Biochemist: The target is a PilZ domain-containing protein from an unclassified member of Candidatus Omnitrophota, possibly just one domain of it: MGWSGFDQRSFPRVQAKCDIRILQSAGGIIRTKTENLGAGGVRVILEQELEKLSRVHLRVTLPGSSTSFHCDGRIVWTVRSTEPRLHQVAYDTGIEFLNLRPEDKDAILTFTENQTH

The starting design is an 84-residue minibinder: SPRDARIARRLRRIRRRIRRKAEERRRAKKRGEPYNENELLDLIEEYVELLMRFKSPELKRRYRRVLVELLRKYGVTGIYSVLQ

Predicted starting complex, target first:
Amino acid sequence: MGWSGFDQRSFPRVQAKCDIRILQSAGGIIRTKTENLGAGGVRVILEQELEKLSRVHLRVTLPGSSTSFHCDGRIVWTVRSTEPRLHQVAYDTGIEFLNLRPEDKDAILTFTENQTH
Amino acid sequence: SPRDARIARRLRRIRRRIRRKAEERRRAKKRGEPYNENELLDLIEEYVELLMRFKSPELKRRYRRVLVELLRKYGVTGIYSVLQ
């Protein structure tokens, strides 16, 4: 089923391992890498569940960039998975960008175009 | 506690640095000049991580409010909205 705001789709996604920092409202910071990224948001696999619709602050670094971009984010979906042989729980998590600056959006679009063929 | 007192002193030092960087950011934005926000963001993250180490819930709330008010004053609204 889809996650959908008004226009759920629209931007290409690339399988990119970007450094990301996720600041939660309680003050915790998760540091990990994205599984994919597009101009609308990111997919990350986390060891903790983030509440759907909650707000976070995101700081993302595109490969080849020394400067991160940052924006608010909202959790739009989370899926719990368990690998029985590894006894690990993971939370596949979709986070949409909120109020992304036009220049940061353009940088992501350029990055995603350069990754696709 | 002595530990919480040390945390508070460190937070006050970090706060002065955040204020300085936030002022630089505001001046740059008024002039239409580019501003590299990396140092400001690093300081805010340092503050938040240290804040979480308080044993006293009252001190945690007090120093969180100090940060939120500072960020609102200088228009660092993205992070402010999450921490509010």

Where on the target does it sit?

Structural biologist: Across strands carrying the target's Arg21, Arg31, Arg59, His57, His70, Leu23 and Ile29, and the adjoining loops. Binder helix 2 faces the arginines, helix 3 reaches the Ser25 loop, and helix 4 lies by Leu23 and His57. All structures and outcomes here come from computation, not measurement. Each design is compared with its parent, the best so far.

Biochemist: Is binding diminished in the E45R, E49A, S81K design?

Structural biologist: Yes, predicted binding is greatly diminished, and no reliable pose emerges. In the parent, helix 2 uses Glu45 to pair with target Arg21 and Arg59, and Glu49 with Arg31. Reversing one charge and deleting the other probably spoils that match, though Ser81, hydrogen-bonded to target Asp72, changes too.

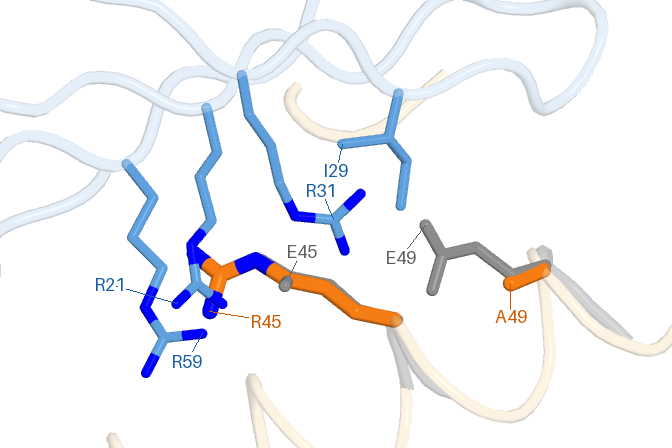
E45R and E49A laid onto the parent's pose by target Arg21, Ile29, Arg31 and Arg59, with old side chains gray, new ones orange and target residues blue. These views use one predicted model apiece and draw its polar contacts as dashes; the description keeps to bonds found in a majority of the models.

Biochemist: Do E45D, E49N and R64F give better affinity than the parent has?

Structural biologist: No, much poorer predicted affinity, with the binder's placement uncertain. The shorter Asp45 may not reach the target arginines, Asn49 has no charge, and Phe64 in helix 3 cannot reproduce arginine's hydrogen bond to the target's Ser25 backbone.

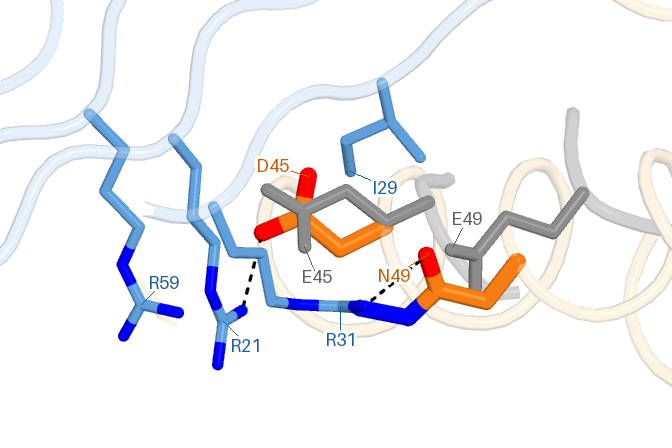
E45D and E49N beside target Arg21, Ile29, Arg31 and Arg59.

Biochemist: Do N38D, L41M and M52Q loosen the binder's hold?

Structural biologist: No, the modelled hold becomes firmer, so this is the new parent. Along helix 2, Asp38 makes a salt bridge to target Arg59 where asparagine offered a hydrogen bond, and still bonds to Ser68. Met41 rests on target Arg59 and His70 as leucine did, while Gln52 adds a hydrogen bond to the target's Gly27 backbone. Either polar gain could help, but neither is isolated.

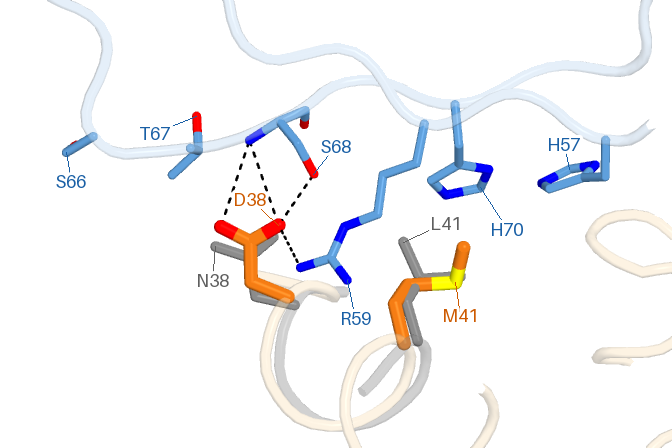
N38D and L41M with target Arg59, Thr67, Ser68 and His70.

Biochemist: I only have budget for improvements. Does D38N with E45M and L83F qualify?

Structural biologist: It doesn't; predicted binding goes down sharply. Met45 still lies against target Arg21 and Arg59, but neither it nor Asn38 can form salt bridges, suggesting that packing cannot replace charge here. In helix 4, Phe83 trades leucine's contact with target Leu23 for a graze of Ser25.

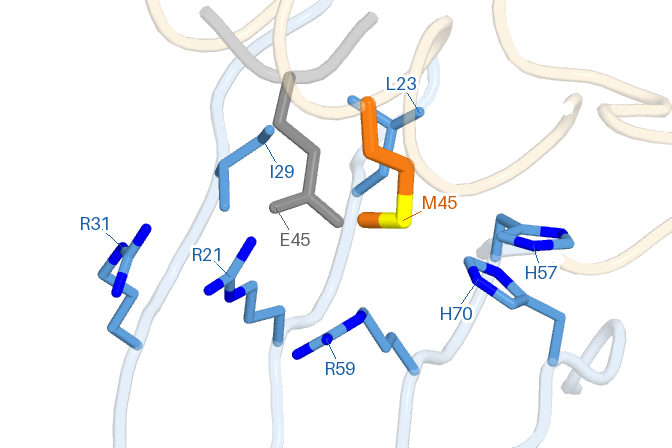
E45M among target Arg21, Ile29, Arg59 and His70.

Biochemist: Do I18V, E49D and V82T reduce binding?

Structural biologist: No, they increase it in the prediction, and all are carried forward. Asp49 keeps the salt bridge to target Arg31 but leaves Ile29. Thr82 stays on target Val56 and His57, exchanging Ser25 and Arg55 for Leu23. Val18, in helix 1, has no lasting target contact. Binder Arg64 gains a bond to the target's Ala26 backbone, while Ser81 loses its bond to Asp72. These exchanges don't single out a cause.

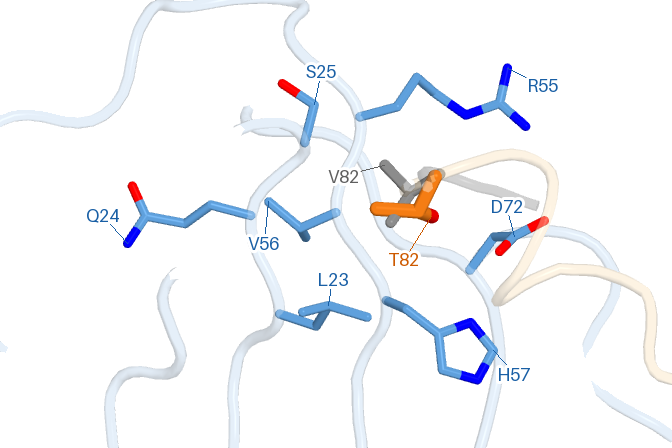
V82T near target Leu23, Ser25, Val56 and His57.

Biochemist: Is binding diminished with E37K, I79T and T82S?

Structural biologist: Yes, computed binding is greatly diminished. Lys37, in the loop before helix 2, loses glutamate's hydrogen bond to target His70. Thr79 finds backbone bonds at target Val56 and His57, but Ser82 loses threonine's packing, perhaps for want of its methyl group. Binder Asp38 also lets go of target Thr67.

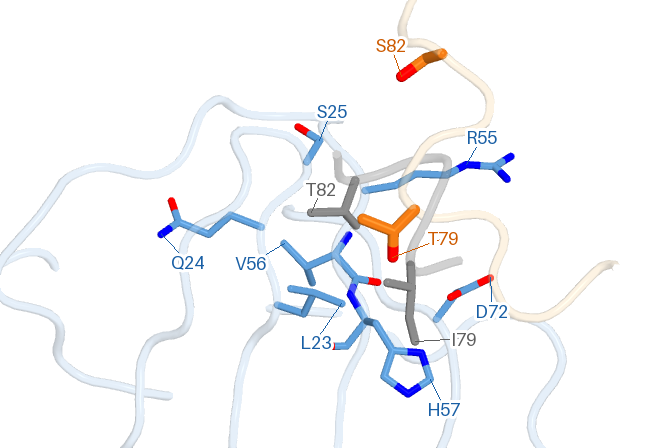
I79T and T82S by target Leu23, Val56 and His57, with the parent laid onto the new pose.

Biochemist: Do Q52F, R64E and I79Q improve on the parent's affinity?

Structural biologist: No, expected affinity is far poorer. There is no trustworthy pose, so I can only infer why. Glu64 cannot donate arginine's hydrogen bonds to the target backbone at Ser25 and Ala26, Phe52 brings bulk beside target Gly27, and Gln79 puts a polar group where isoleucine met target His57.

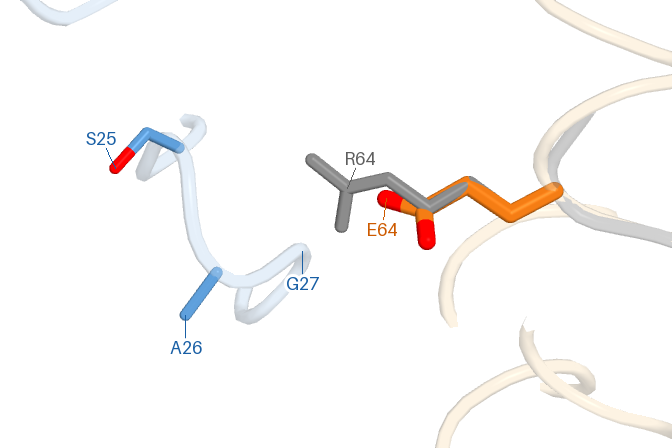
R64E laid onto the parent's pose beside target Ser25, Ala26 and Gly27.

Biochemist: Do A8D, I79Q and T82V weaken the hold?

Structural biologist: Yes, the predicted hold is reduced. Gln79 gives up packing on target His57 for a backbone hydrogen bond to it and contact with His70. Val82 regains target Ser25 and Arg55, and binder Arg64 loses target Ala26. Position 8 makes no stable contact either way. The lost nonpolar packing at 79 may matter, but the evidence is mixed.

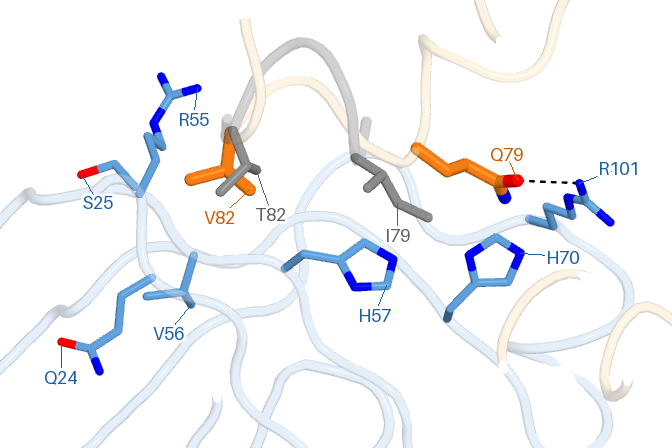
T82V and I79Q with target Ser25, Arg55, His57 and His70.

Biochemist: Does M41L with I79V and T82V earn a place in my budget?

Structural biologist: It doesn't; predicted binding is about flat, so the parent stays. Leu41 covers target Arg59 and His70 like methionine, Val79 keeps the packing on target His57, and Val82 stays on target Val56. These conservative substitutions seem tolerated together, which makes T82V a less likely culprit in the previous design.

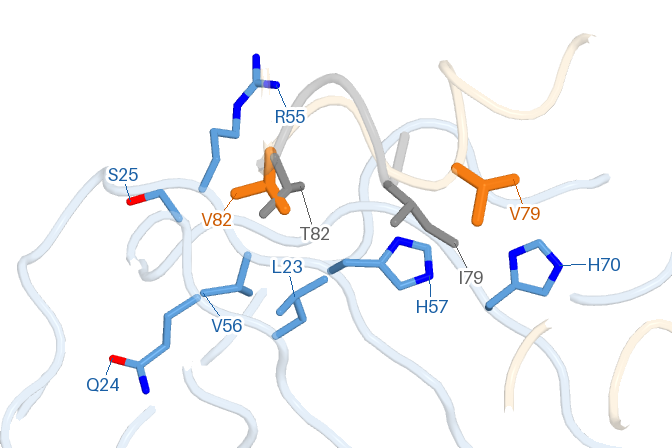
T82V and I79V with target Leu23, Val56, His57 and His70.

Biochemist: Do D38L, V48H and D49L reduce binding?

Structural biologist: Yes, they reduce modelled binding severely, leaving no dependable pose. The leucines remove the acids that paired with target Arg59 and Arg31, and Leu38 has no side-chain group to bond with target Ser68. His48 may also crowd valine's spot against target Gly27 and Ile29.

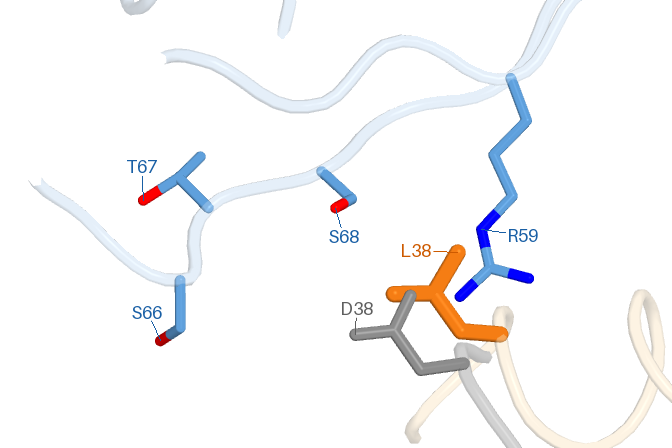
D38L beside target Arg59, Ser66, Thr67 and Ser68.

Biochemist: Is binding diminished by M41Q, Q52Y and I79S?

Structural biologist: Yes, heavily, in a prediction that cannot place the binder with confidence. Met41 lay on target Arg59 and His70, and Ile79 on His57, so polar replacements plausibly weaken both patches. Tyr52 may also fit poorly where glutamine met target Gly27.

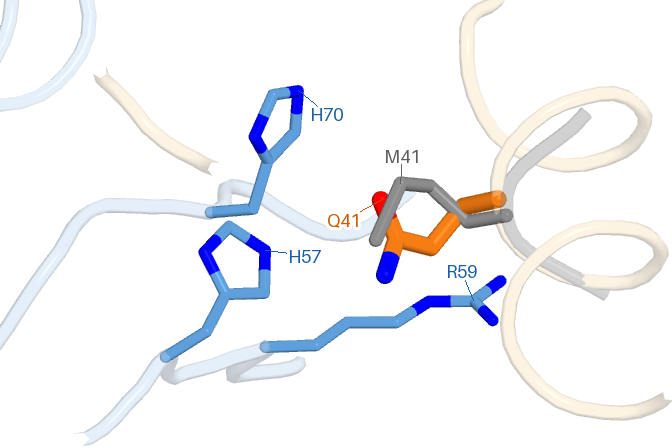
M41Q next to target His57, Arg59 and His70.

Biochemist: Do N36S, D49Q and I79V give better affinity?

Structural biologist: No, much poorer computed affinity. Loop residue 36 only brushes target Thr67 before and after, and Val79 keeps target His57. Gln49, however, loses the salt bridge to target Arg31. That is the likeliest cause, especially as I79V appeared earlier in a design that held level.

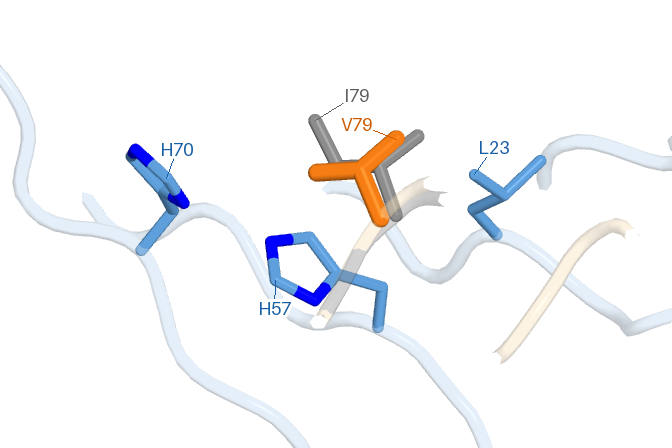
I79V near target Leu23, His57 and His70.

Biochemist: Does the binder hold on less well with E45W, V48Y and Q52I?

Structural biologist: Yes, the predicted hold is drastically reduced, and the pose is unresolved. Trp45 forfeits the salt bridges to target Arg21 and Arg59. It and Tyr48 also put large rings where helix 2 lies close to target Ile29 and Gly27, while Ile52 removes a polar group there.

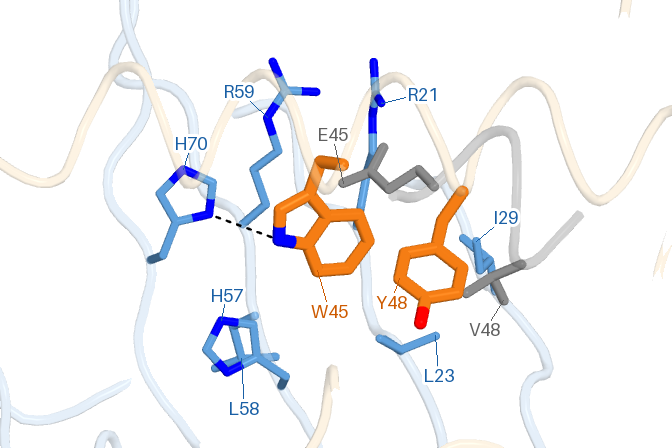
E45W and V48Y with target Arg21, Leu23, Ile29 and Arg59.

Biochemist: Does E45I with V48I and R64E qualify as an improvement?

Structural biologist: It doesn't; predicted binding falls steeply and the binder shifts. Ile45 keeps target Ile29 but loses the arginines, and Glu64 merely skims target Ala26 where arginine bonded to the backbone. Ile48 adds contact with target Leu23, apparently too little to compensate.

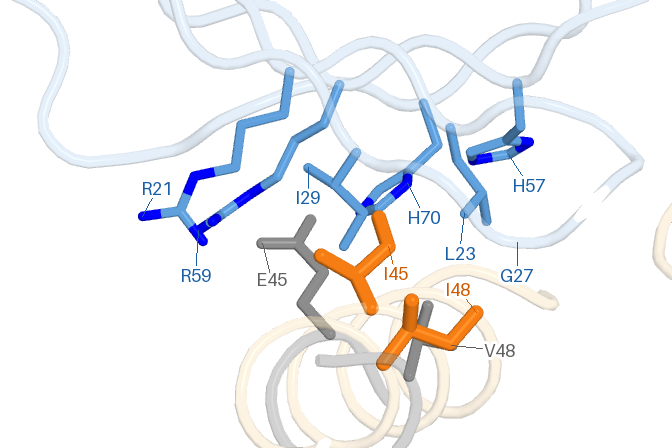
E45I and V48I with target Arg21, Leu23, Gly27, Ile29 and Arg59.

Biochemist: Do M41G, V48E and G78A reduce binding?

Structural biologist: Yes, a large reduction is predicted, without a credible pose. Gly41 removes the side chain covering target Arg59 and His70 and may destabilize helix 2. Glu48 puts a charge at valine's nonpolar contact with target Ile29. Gly78 in helix 4 hardly reached target His57 and Asp72, so alanine's effect is unclear.

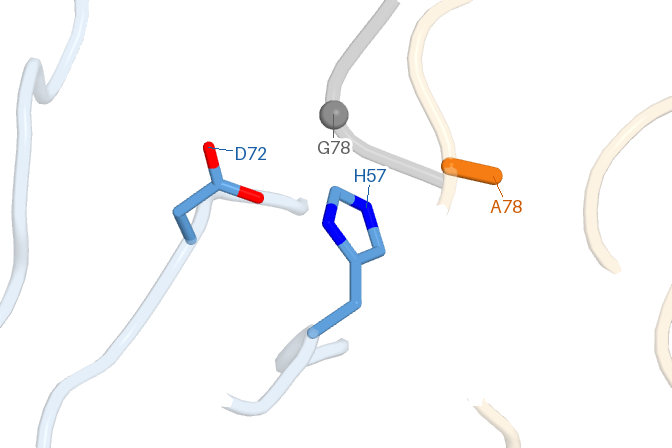
G78A laid onto the parent's pose near target His57 and Asp72.

Biochemist: Is binding diminished in the N36H, E45D, L83E design?

Structural biologist: Yes, expected binding is greatly diminished, and no clear docking emerges. Asp45 keeps the charge but may lack the reach to target Arg21 and Arg59. Glu83 could equally be responsible, placing an acid where leucine met target Leu23. Binder position 36 was only at the interface's edge.

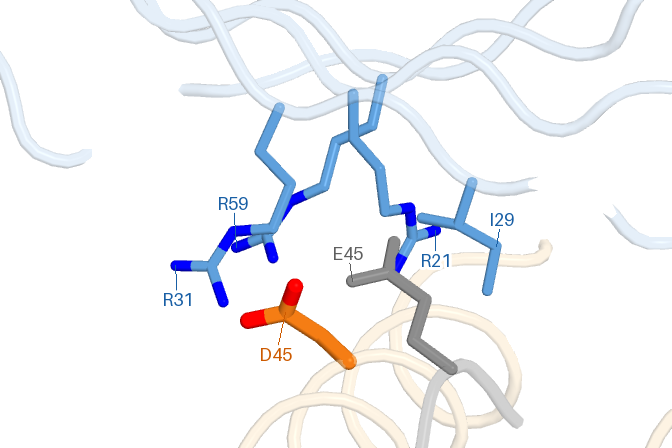
E45D facing target Arg21, Ile29, Arg31 and Arg59.

Biochemist: Is affinity better with D38E, E45Y and R64K?

Structural biologist: No, predicted affinity is far poorer, and the arrangement is uncertain. Tyr45 removes the acid between target Arg21 and Arg59. Glu38 and Lys64 keep their charges, but their different shapes may not preserve the hydrogen bonds to the target's Ser68 and Ser25 loops.

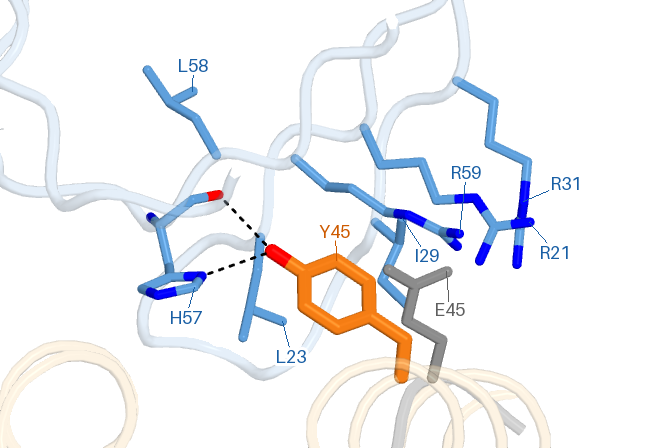
E45Y among target Arg21, Ile29, Arg31 and Arg59.

Biochemist: Do E37D, I79V and Y80A loosen the hold?

Structural biologist: No, the modelled hold becomes firmer, and this becomes the parent. Asp37 bonds to and rests against target His70 as glutamate did, and Val79 stays on target His57. Neither tyrosine nor alanine at binder position 80 touches the target consistently. The contacts don't explain the gain.

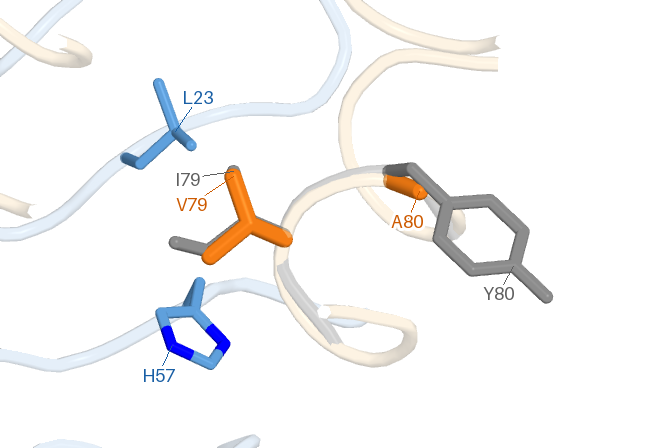
I79V and Y80A near target Leu23 and His57.

Biochemist: Does D37S with D42N and L83F merit the budget?

Structural biologist: It doesn't; predicted binding drops a long way. In helix 2, Asn42 replaces salt bridges to target Arg21 and Arg59 with a hydrogen bond to Arg59, and Ser37 scarcely reaches target His70. Phe83 keeps target Leu23, although binder Thr82 loses it. The missing acids are plausible causes.

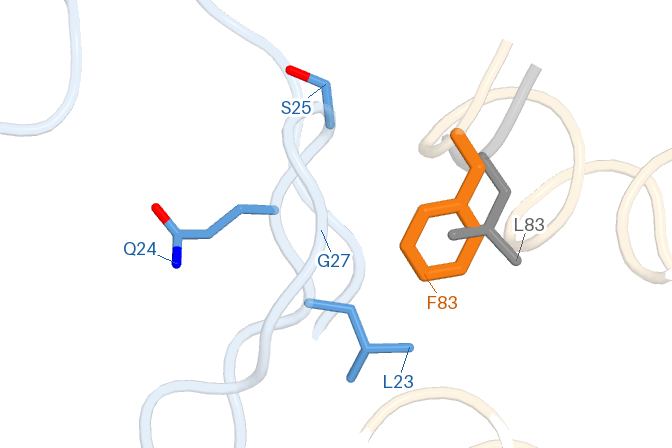
L83F beside target Leu23, Gln24, Ser25 and Gly27.

Biochemist: Which design is best overall?

Structural biologist: The one combining I18V, E37D, N38D, L41M, E49D, M52Q, I79V, Y80A and V82T. It is predicted to bind far better than the start, with a confidently modelled interface: SPRDARIARRLRRIRRRVRRKAEERRRAKKRGEPYNDDELMDLIEEYVDLLQRFKSPELKRRYRRVLVELLRKYGVTGVASTLQ

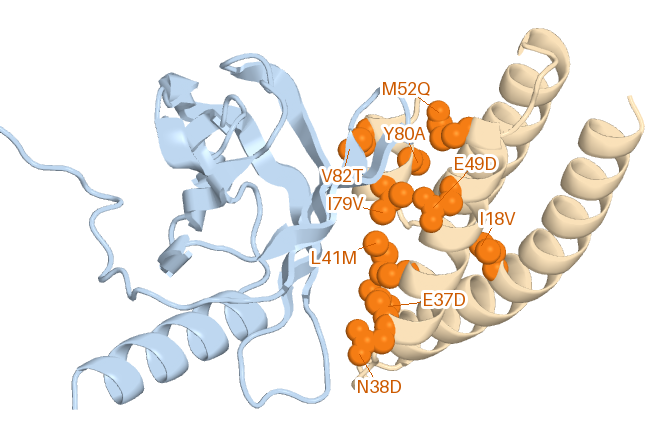
The whole final complex, with the target pale blue, the binder pale orange and side chains that differ from the start as orange spheres.

Biochemist: So what does this target want from a binder?

Structural biologist: The predictions favor an acidic face on helix 2: Asp38 for target Arg59 and Ser68, Asp42 and Glu45 for Arg21 and Arg59, and aspartate or glutamate at 49 for Arg31. Every design replacing Glu45, even with aspartate, or neutralizing 49 fares far worse. Substitutions always come in groups, though, so individual preferences are inferences.

Around that face, they favor modest packing residues: methionine or leucine at 41 on target Arg59 and His70, Val48 by Gly27 and Ile29, valine or isoleucine at 79 on His57, threonine or valine at 82 on Val56, and Leu83 on Leu23. Hydrogen bonds complete the rim, from an acid at 37 to target His70, Tyr35 to Arg101, and Gln52 and Arg64 to the target backbone at Gly27 and Ser25.

They argue against removing or reversing the acids, putting aromatic rings at binder positions 45, 48 or 52, replacing Arg64, and making 41, 48, 79 or 83 polar.